# Reshaping a two-helix minibinder against a SIR2-like protein

A tyrosine sits on one of the target's helices, its broad ring flanked by a histidine on one side and small serines on the other. It is the landmark of our site on a SIR2-like domain-containing protein from Leeuwenhoekiella. Facing it is a 63-residue minibinder with two helices.

Target sequence: MPRDPLDQLHSIRFRKPGIGSKSVLNPDQEKDFSRFLINALGPDVFVISTGLGLDVYYTYKQNCSAFITKNLWLFQETQENNRPVMLTEENHGRDVLNYFGTVVNTLVSYPLLLLSCCKKFMKQYHGIPHKSRLHILLYSSFQYHLHGLITDAKVPYVEKIKKLLNESDALDFEKFGDHEKLVNQYRKSQNLN

Starting binder: SDDEENEEKIKELRKLMFMIAIKMFSADDDEEEELEELLKILQKKVKKILKEMEEEEKKKKKN

Folding the sequences together gives this model.
Amino acid sequence: MPRDPLDQLHSIRFRKPGIGSKSVLNPDQEKDFSRFLINALGPDVFVISTGLGLDVYYTYKQNCSAFITKNLWLFQETQENNRPVMLTEENHGRDVLNYFGTVVNTLVSYPLLLLSCCKKFMKQYHGIPHKSRLHILLYSSFQYHLHGLITDAKVPYVEKIKKLLNESDALDFEKFGDHEKLVNQYRKSQNLN
Amino acid sequence: SDDEENEEKIKELRKLMFMIAIKMFSADDDEEEELEELLKILQKKVKKILKEMEEEEKKKKKN
């Protein structure tokens, strides 16, 4: 069987048990954990708390869930004998993309959480100095799925969310001509009709 | 309506950008650079459509 090009793509969600949404890491801990994982696994890491849990997305040659779980405990600053129970959900390959789409879809049902996550996601993405294929993938997925959902459903804060989605990168493109032909050639070559 | 047509164009452009981002995972360094440039071109097209929609809406509100 041909190898899935997304075979190195992984995700793991951490969530505390219970009815209420409890933070797994505070914002400073999340930032420190993200830096740690980037140093350990490389730049293809993206860590974000969404209110649905703490999501870690990464690209690596093998599953790193045990390593990430072990080190998460150290960043939570809990006593060794009082470790909290942590619920996990792991995804691999194309299932990571499906899972991320599900995260976006679920957030639409919670408008204030969606707005807050949009602000956080866009800030974190644009703050990455050297964006990897993982970052571009998550950004493109976020833009596509959320645009479709807010267009097809009545979502509070639509104009604020659209503004956040539509914020331009700082990148400046000097070589703009009529590129419709190139775009259409690429679309046809990939059978995306 | 014109607004509905433009929203569909943006949706299709973002779908294409998502598919290109997926393709970048199997790309070598040269192909990845080409795909990234294509993404930037597509993003510029989306921004142009959005700017035109904003300008048209401002004219309708003033009238």
């Amino acid at each position: 069987m041909p190898r899935d090009p997304l075979d190195q793509l992984h995700s793991i969600r951490f969530r505390k048990p219970g009815i209420g949404s409890k933070s797994v890491l505070n914002p400073d801990q999340e930032k420190d954990f993200s830096r740690f994982l980037i140093n350990a696994l490389g730049p293809d890491v993206f860590v974000i708390s969404t209110g649905l849990g703490l999501d870690v997305y990464y690209t690596y040659k093998q599953n790193c869930s045990a390593f990430i779980t072990k080190n998460l405990w150290l960043f939570q600053e809990t006593q060794e004998n009082n470790r909290p129970v942590m619920l996990t959900e792991e995804n691999h390959g194309r299932d990571v993309l499906n899972y991320f789409g599900t995260v976006v879809n679920t957030l639409v049902s919670y408008p204030l959480l969606l707005l807050s996550c949009c602000k956080k996601f866009m800030k974190q993405y644009h703050g990455i100095p050297h964006k990897s294929r993982l970052h571009i993938l998550l950004y493109s997925s976020f833009q596509y799925h959320l645009h479709g959902l807010i267009t097809d459903a009545k979502v509070p804060y639509v104009e604020k969310i659209k503004k956040l989605l539509n914020e331009s990168d700082a990148l400046d493109f000097e070589k703009f001509g009529d590129h419709e032909k190139l775009v259409n050639q690429y679309r046809k070559s990939q059978n995306l009709n | 309506s014109d607004d509905e047509e433009n929203e569909e164009k943006i949706k299709e452009l973002r779908k294409l950008m998502f598919m290109i981002a997926i393709k970048m995972f199997s790309a070598d360094d040269d192909e990845e650079e080409e795909l990234e440039e294509l993404l930037k071109i597509l993003q510029k097209k989306v921004k142009k459509i959005l700017k035109e929609m904003e300008e048209e809406e401002k004219k309708k509100k003033k009238n």

All structures here are models, and every gain or loss of binding is computed, not measured. Each variant is built on, and compared with, the best design so far: the working design.

## A21E/L38V

Weaker or stronger: the binder with A21E/L38V?

Result: Much weaker, by prediction. The binder's Ala21, on the first helix, nestles against the target's Ile136 and Leu137, while its Leu38, on the second, meets Val183 and Tyr186. The variant cannot be placed reliably on the target. Crowding a charge against greasy side chains is a plausible cause, though shortening Leu38 may contribute.

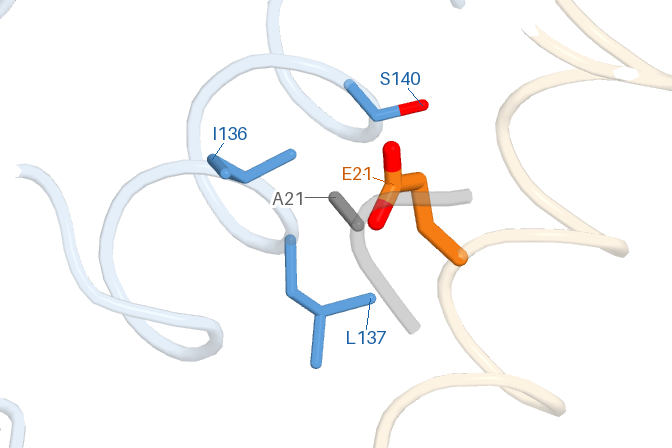
A21E beside the target's Ile136, Leu137 and Ser140, with the old side chain gray, the new one orange and target residues blue. These views use one predicted model apiece and draw its polar contacts as dashes; the text follows the consensus of the predictions, so the two can differ.

## K11N/M19K

Is the K11N/M19K variant predicted to bind more strongly?

Result: No, it appears to bind more weakly. On the first helix, Lys11 lies along the target's landmark Tyr144 and His147 and forms a salt bridge with Asp152. The shorter, neutral asparagine keeps only His147. Lysine at binder position 19 loses methionine's contact with the target's Leu192, so either mutation could be responsible.

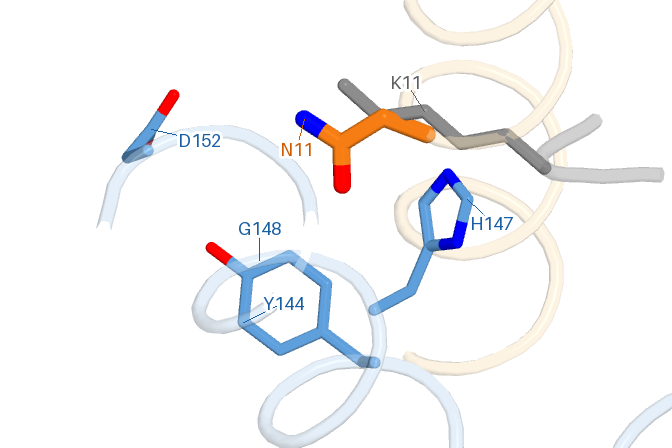
K11N near the target's Tyr144, His147 and Asp152.

## K11R/F25Y

With K11R/F25Y, would the binder be expected to hold the target more firmly?

Result: Yes, more firmly, and this becomes the working design. Near the end of the first helix, Phe25 touches the target's Leu6, Arg133 and Leu137. Tyrosine keeps these neighbors, adds Leu9 and Leu134, and hydrogen-bonds to Thr59. The binder's Arg11 rests against the target's His147 and Gly148, without the old salt bridge. A better-filled pocket around the ring could explain the gain, but the two mutations are not tested separately.

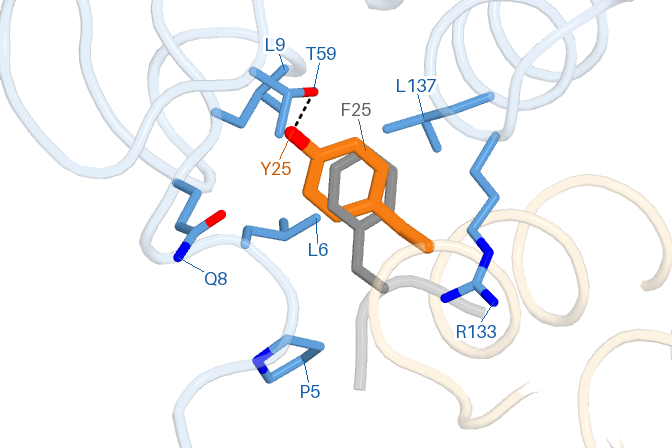
F25Y among the target's Leu6, Leu9, Thr59, Arg133 and Leu137.

## F18L/M19F

Does F18L/M19F make the predicted binding weaker or stronger?

Result: Weaker. Midway along the first helix, Phe18 spans the target's Leu97, Leu137, Ser140, Ser141, Tyr144 and His145. The smaller leucine reaches only the serines and Tyr144. The binder's Met19 has no lasting contact in the working design, whereas phenylalanine there meets the target's Leu182, Gln185 and Tyr186. That added surface apparently fails to make up for losses elsewhere.

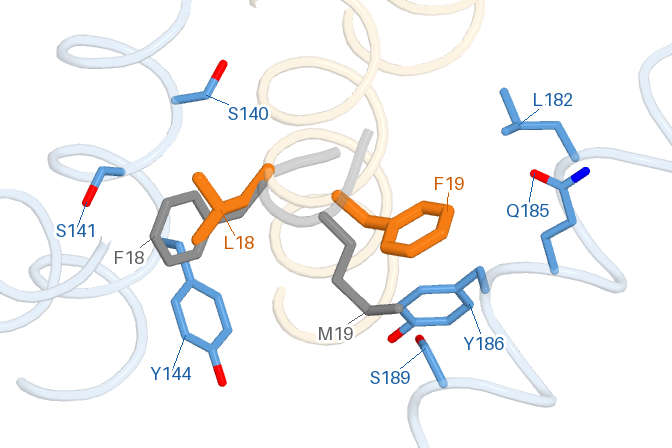
F18L/M19F with the target's Ser140, Ser141, Tyr144, Leu182, Gln185 and Tyr186.

## K47Q

Is the K47Q variant predicted to bind more strongly?

Result: No, it appears comparable, so lysine stays. From the second helix, Lys47 leans on the target's Asp169 and Ala170. Glutamine instead hydrogen-bonds to the backbone of the target's Asn166 and touches Phe173. This looks like an even trade, with no special need for a positive charge.

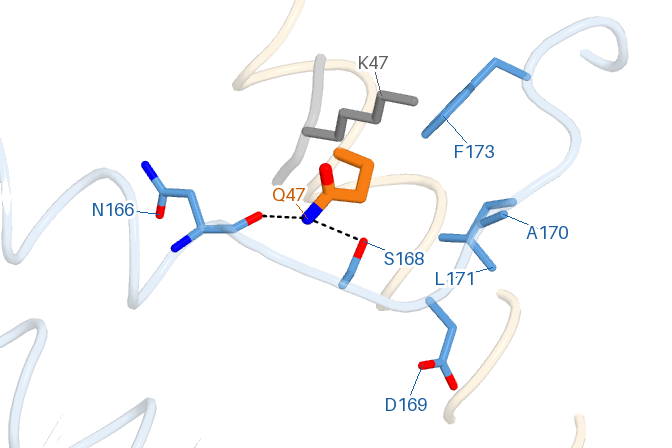
K47Q near the target's Asn166, Asp169, Ala170 and Phe173.

## F18K/I41H

Would F18K/I41H give the binder a firmer modelled grip?

Result: No, a far looser one. The Phe18 ring normally sits between the target's Leu97, Leu137 and Tyr144, while Ile41, on the second helix, meets Phe176 and His179. With both replaced, no dependable binding position emerges. Burying lysine's charge is probably costly, although the more polar histidine may also hurt.

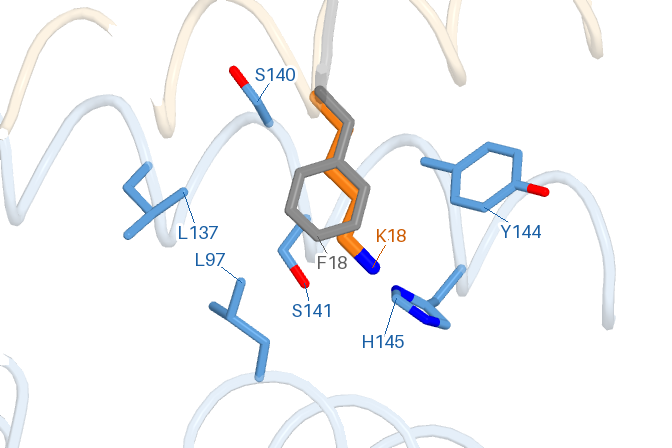
F18K laid onto the earlier design's pose, among the target's Leu97, Leu137 and Tyr144.

## I22D/V46P

Weaker or stronger: the binder carrying I22D/V46P?

Result: Predicted to be much weaker. The binder's Ile22, a turn beyond Phe18, sits against the target's Leu6, Leu97 and Leu137, and its Val46 only grazes Asp169. The model finds no convincing arrangement for the variant. Both mutations are suspect: aspartate brings charge into a leucine cluster, and proline tends to disrupt a helix.

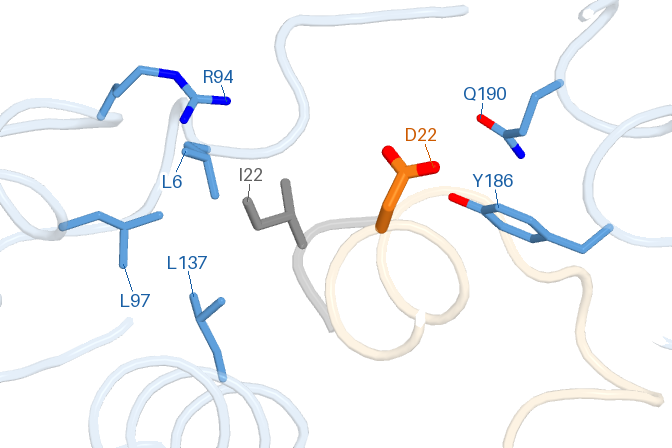
I22D laid onto the earlier design's pose, near the target's Leu6, Leu97 and Leu137.

## D29E

Is the D29E variant predicted to bind more strongly?

Result: No, it appears about equal, and aspartate stays. At the start of the second helix, Asp29 forms a salt bridge with the target's Arg133. The longer glutamate finds no consistent partner, while a bridge appears between the binder's Lys45 and the target's Glu180. The original pairing may be worth little, or the new one may compensate.

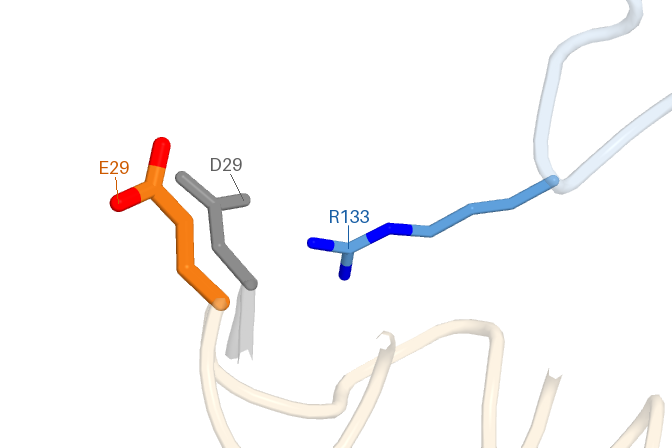
D29E beside the target's Arg133.

## E7D/S26M

With E7D/S26M, would the binder be expected to hold on more firmly?

Result: No, about as firmly as before, and neither mutation is kept. Early in the first helix, aspartate preserves Glu7's salt bridge to the target's Lys162 and its backbone hydrogen bond to His147, but loses the side-chain bond to that histidine. Methionine at binder position 26 extends serine's contact with the target's Pro5 to Leu6, which the binder's Ile22 no longer touches. These small shifts seem to cancel.

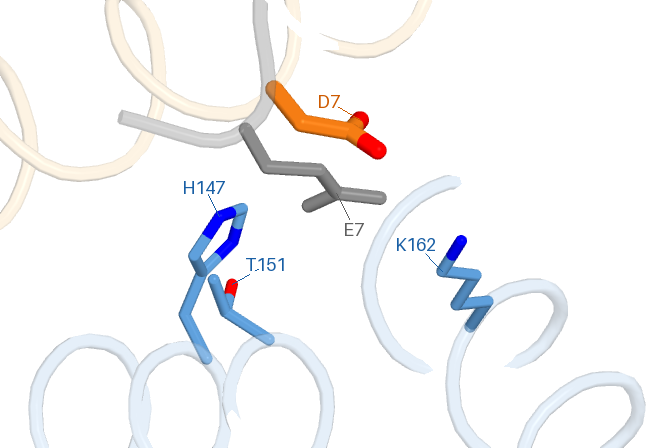
E7D near the target's His147, Thr151 and Lys162.

## Y25R

Does Y25R leave the modelled binding weaker or stronger?

Result: Much weaker. The binder's Tyr25 fills the pocket lined by the target's Leu6, Leu9, Leu134 and Leu137, and with arginine the complex has no trustworthy pose. This mutation acts alone, so the lesson is clearer. A flexible, positive side chain probably suits neither the leucines nor the target's nearby Arg133.

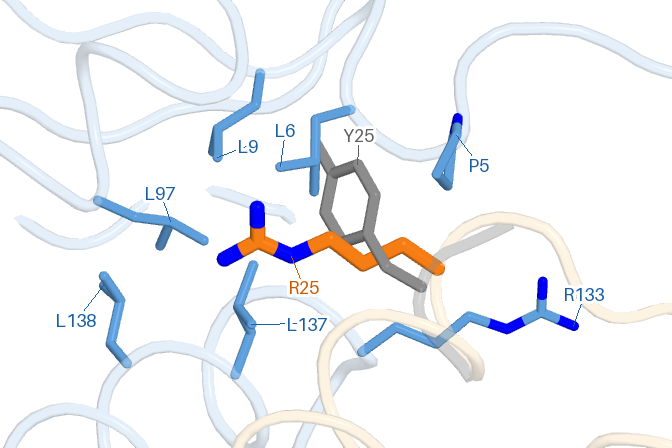
Y25R laid onto the earlier design's pose, among the target's Leu6, Leu9, Arg133 and Leu137.

## F18T

Is the F18T variant predicted to bind more strongly?

Result: No, it appears to bind far more weakly. Removing just the Phe18 ring leaves the binder without a reliable placement. Threonine is short, partly polar and less comfortable in a helix, and it presumably cannot bridge the space from the target's Leu97 and Leu137 to Tyr144.

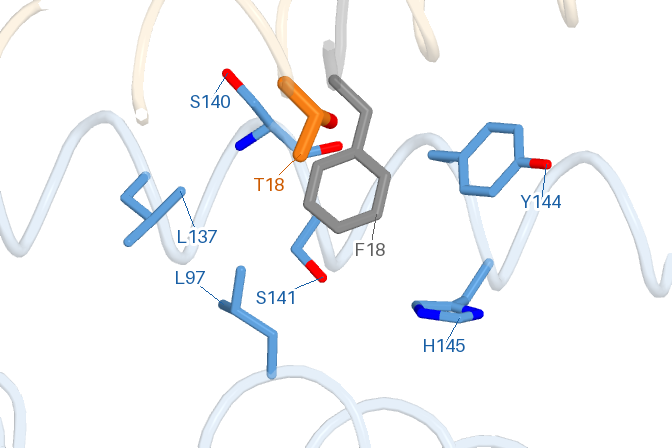
F18T among the target's Leu97, Leu137, Ser141 and Tyr144.

## F18Q/L50A

Would F18Q/L50A be expected to tighten the binder's hold?

Result: No, the hold is far looser. Glutamine at binder position 18 hydrogen-bonds to the target's Ser141 and still touches Tyr144, but loses phenylalanine's contacts with Leu97 and Leu137. Farther along the binder, Ala50 meets the target's Asn166 just as leucine does. A hydrogen bond seems a poor exchange for the ring, though the smaller alanine may share the blame.

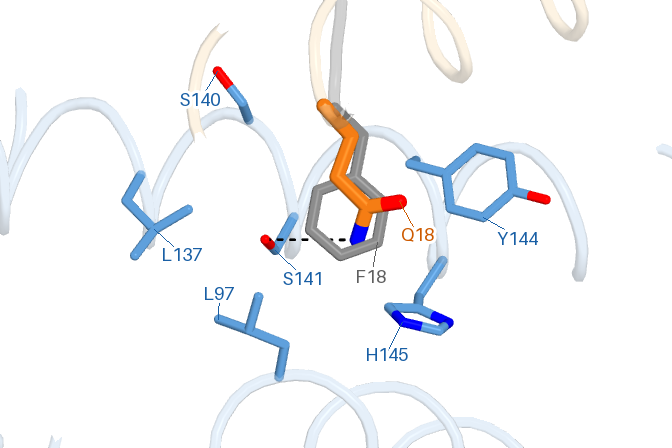
F18Q near the target's Leu97, Leu137, Ser141 and Tyr144.

## Y25W

Weaker or stronger: the binder with Y25W?

Result: Neither, by prediction, so tyrosine stays. Tryptophan touches the same target residues as the binder's Tyr25, swapping the hydrogen bond to Thr59 for one to the backbone of Arg133. The pocket appears to accept a larger aromatic ring, and the Thr59 bond itself looks replaceable.

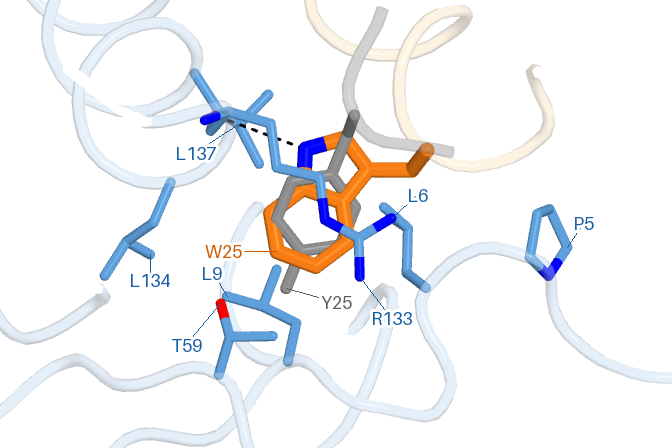
Y25W among the target's Leu6, Leu9, Thr59, Arg133, Leu134 and Leu137.

## R11A/E32D

Is the R11A/E32D variant predicted to bind more strongly?

Result: No, it appears weaker. The binder's Arg11 covers the target's His147 and Gly148, whereas alanine just brushes the histidine. On the second helix, Asp32 retains Glu32's packing and salt bridge with the target's Arg133. Lost reach at position 11 is the likelier cause, consistent with the earlier asparagine variant, though neither tests that position alone.

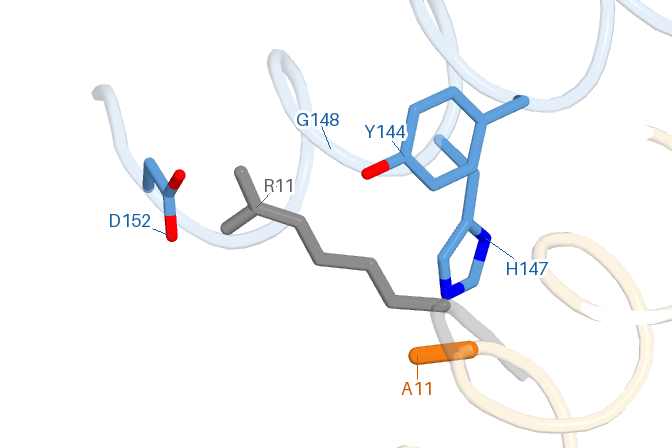
R11A near the target's Tyr144, His147 and Gly148.

## Q43E

With Q43E, would the binder be expected to hold the target more firmly?

Result: Yes, more firmly, and Q43E joins the working design. On the second helix, Gln43 hardly reaches the target's Tyr139 and Leu171. Glutamate settles against Tyr139 and hydrogen-bonds to it. A carboxylate is a good acceptor for a tyrosine hydroxyl, which may explain the gain even though the binder's Glu7 and Arg14 lose hydrogen bonds to the target's His147.

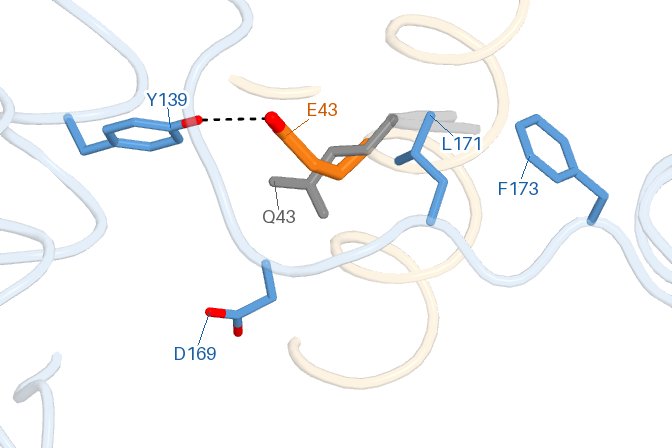
Q43E near the target's Tyr139 and Leu171.

## I10R/F18Y

Is predicted binding weaker or stronger with I10R/F18Y?

Result: Much weaker. Arginine at binder position 10 keeps isoleucine's contact with the target's His147 and adds hydrogen bonds to it and Thr151. The binder's Tyr18 bonds to the target's Ser141 but loses phenylalanine's contacts with Leu137 and Ser140. The salt bridge from the binder's Glu7 to the target's Lys162 also disappears. The hydroxyl may displace the ring, or arginine may disturb its neighbors, but the contacts do not settle which.

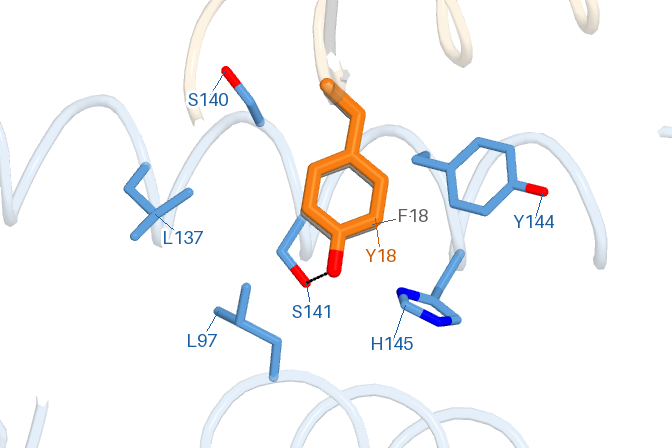
F18Y among the target's Leu97, Leu137, Ser140, Ser141 and Tyr144.

## K44L/L50F

Is the K44L/L50F variant predicted to bind more strongly?

Result: Yes, it appears stronger, and both second-helix mutations are kept. Lys44 only skims the target's Asp172, whereas leucine lies against Phe173. At binder position 50, phenylalanine keeps leucine's contact with the target's Asn166 and exchanges His147 for Lys162. The binder's Ile41 also picks up the target's Phe176. Broader nonpolar contact is a reasonable explanation, with the credit belonging to the pair.

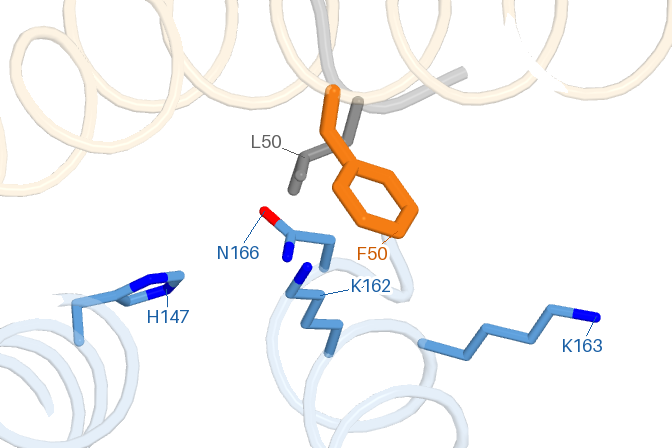
L50F near the target's His147, Lys162 and Asn166.

## The final design

The best design carries K11R/F25Y/Q43E/K44L/L50F. It is predicted to bind far better than the starting binder, and its interface is modelled with confidence.

Final binder: SDDEENEEKIRELRKLMFMIAIKMYSADDDEEEELEELLKILELKVKKIFKEMEEEEKKKKKN

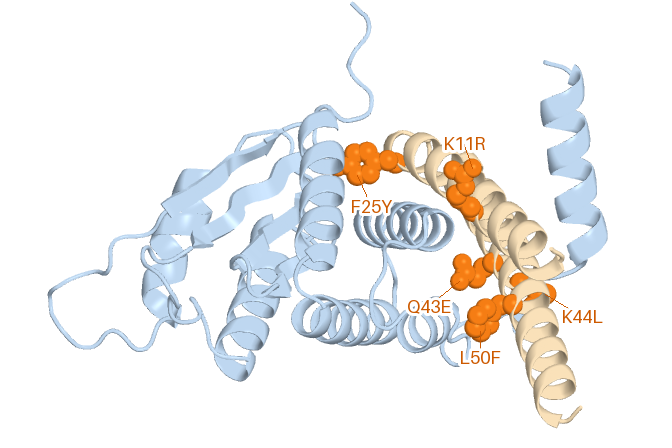
The final complex, with the target pale blue, the binder pale orange and side chains that differ from the start as orange spheres.

## What this target wants

The predictions favor aromatic anchors at binder positions 18 and 25. Position 18 does best with phenylalanine, between the target's Leu97, Leu137 and Tyr144. Every variant replacing it fares worse, though only threonine is tested alone. Position 25 takes tyrosine or tryptophan about equally well in the leucine-lined pocket beside the target's Thr59. Between the anchors, the models favor keeping the binder's small Ala21 and nonpolar Ile22.

Around this core, the favored binder has a long side chain such as arginine at 11, a glutamate at 43 facing the target's Tyr139, and the nonpolar pair Leu44 and Phe50 against the target's Phe173 and Lys162. Binder positions 7, 26, 29 and 47 appear more forgiving.

The predictions argue against charge at binder positions 18, 21, 22 and 25, and probably against proline within the second helix, though much of that evidence comes from paired mutations. They also warn against giving up snug nonpolar packing for an extra hydrogen bond.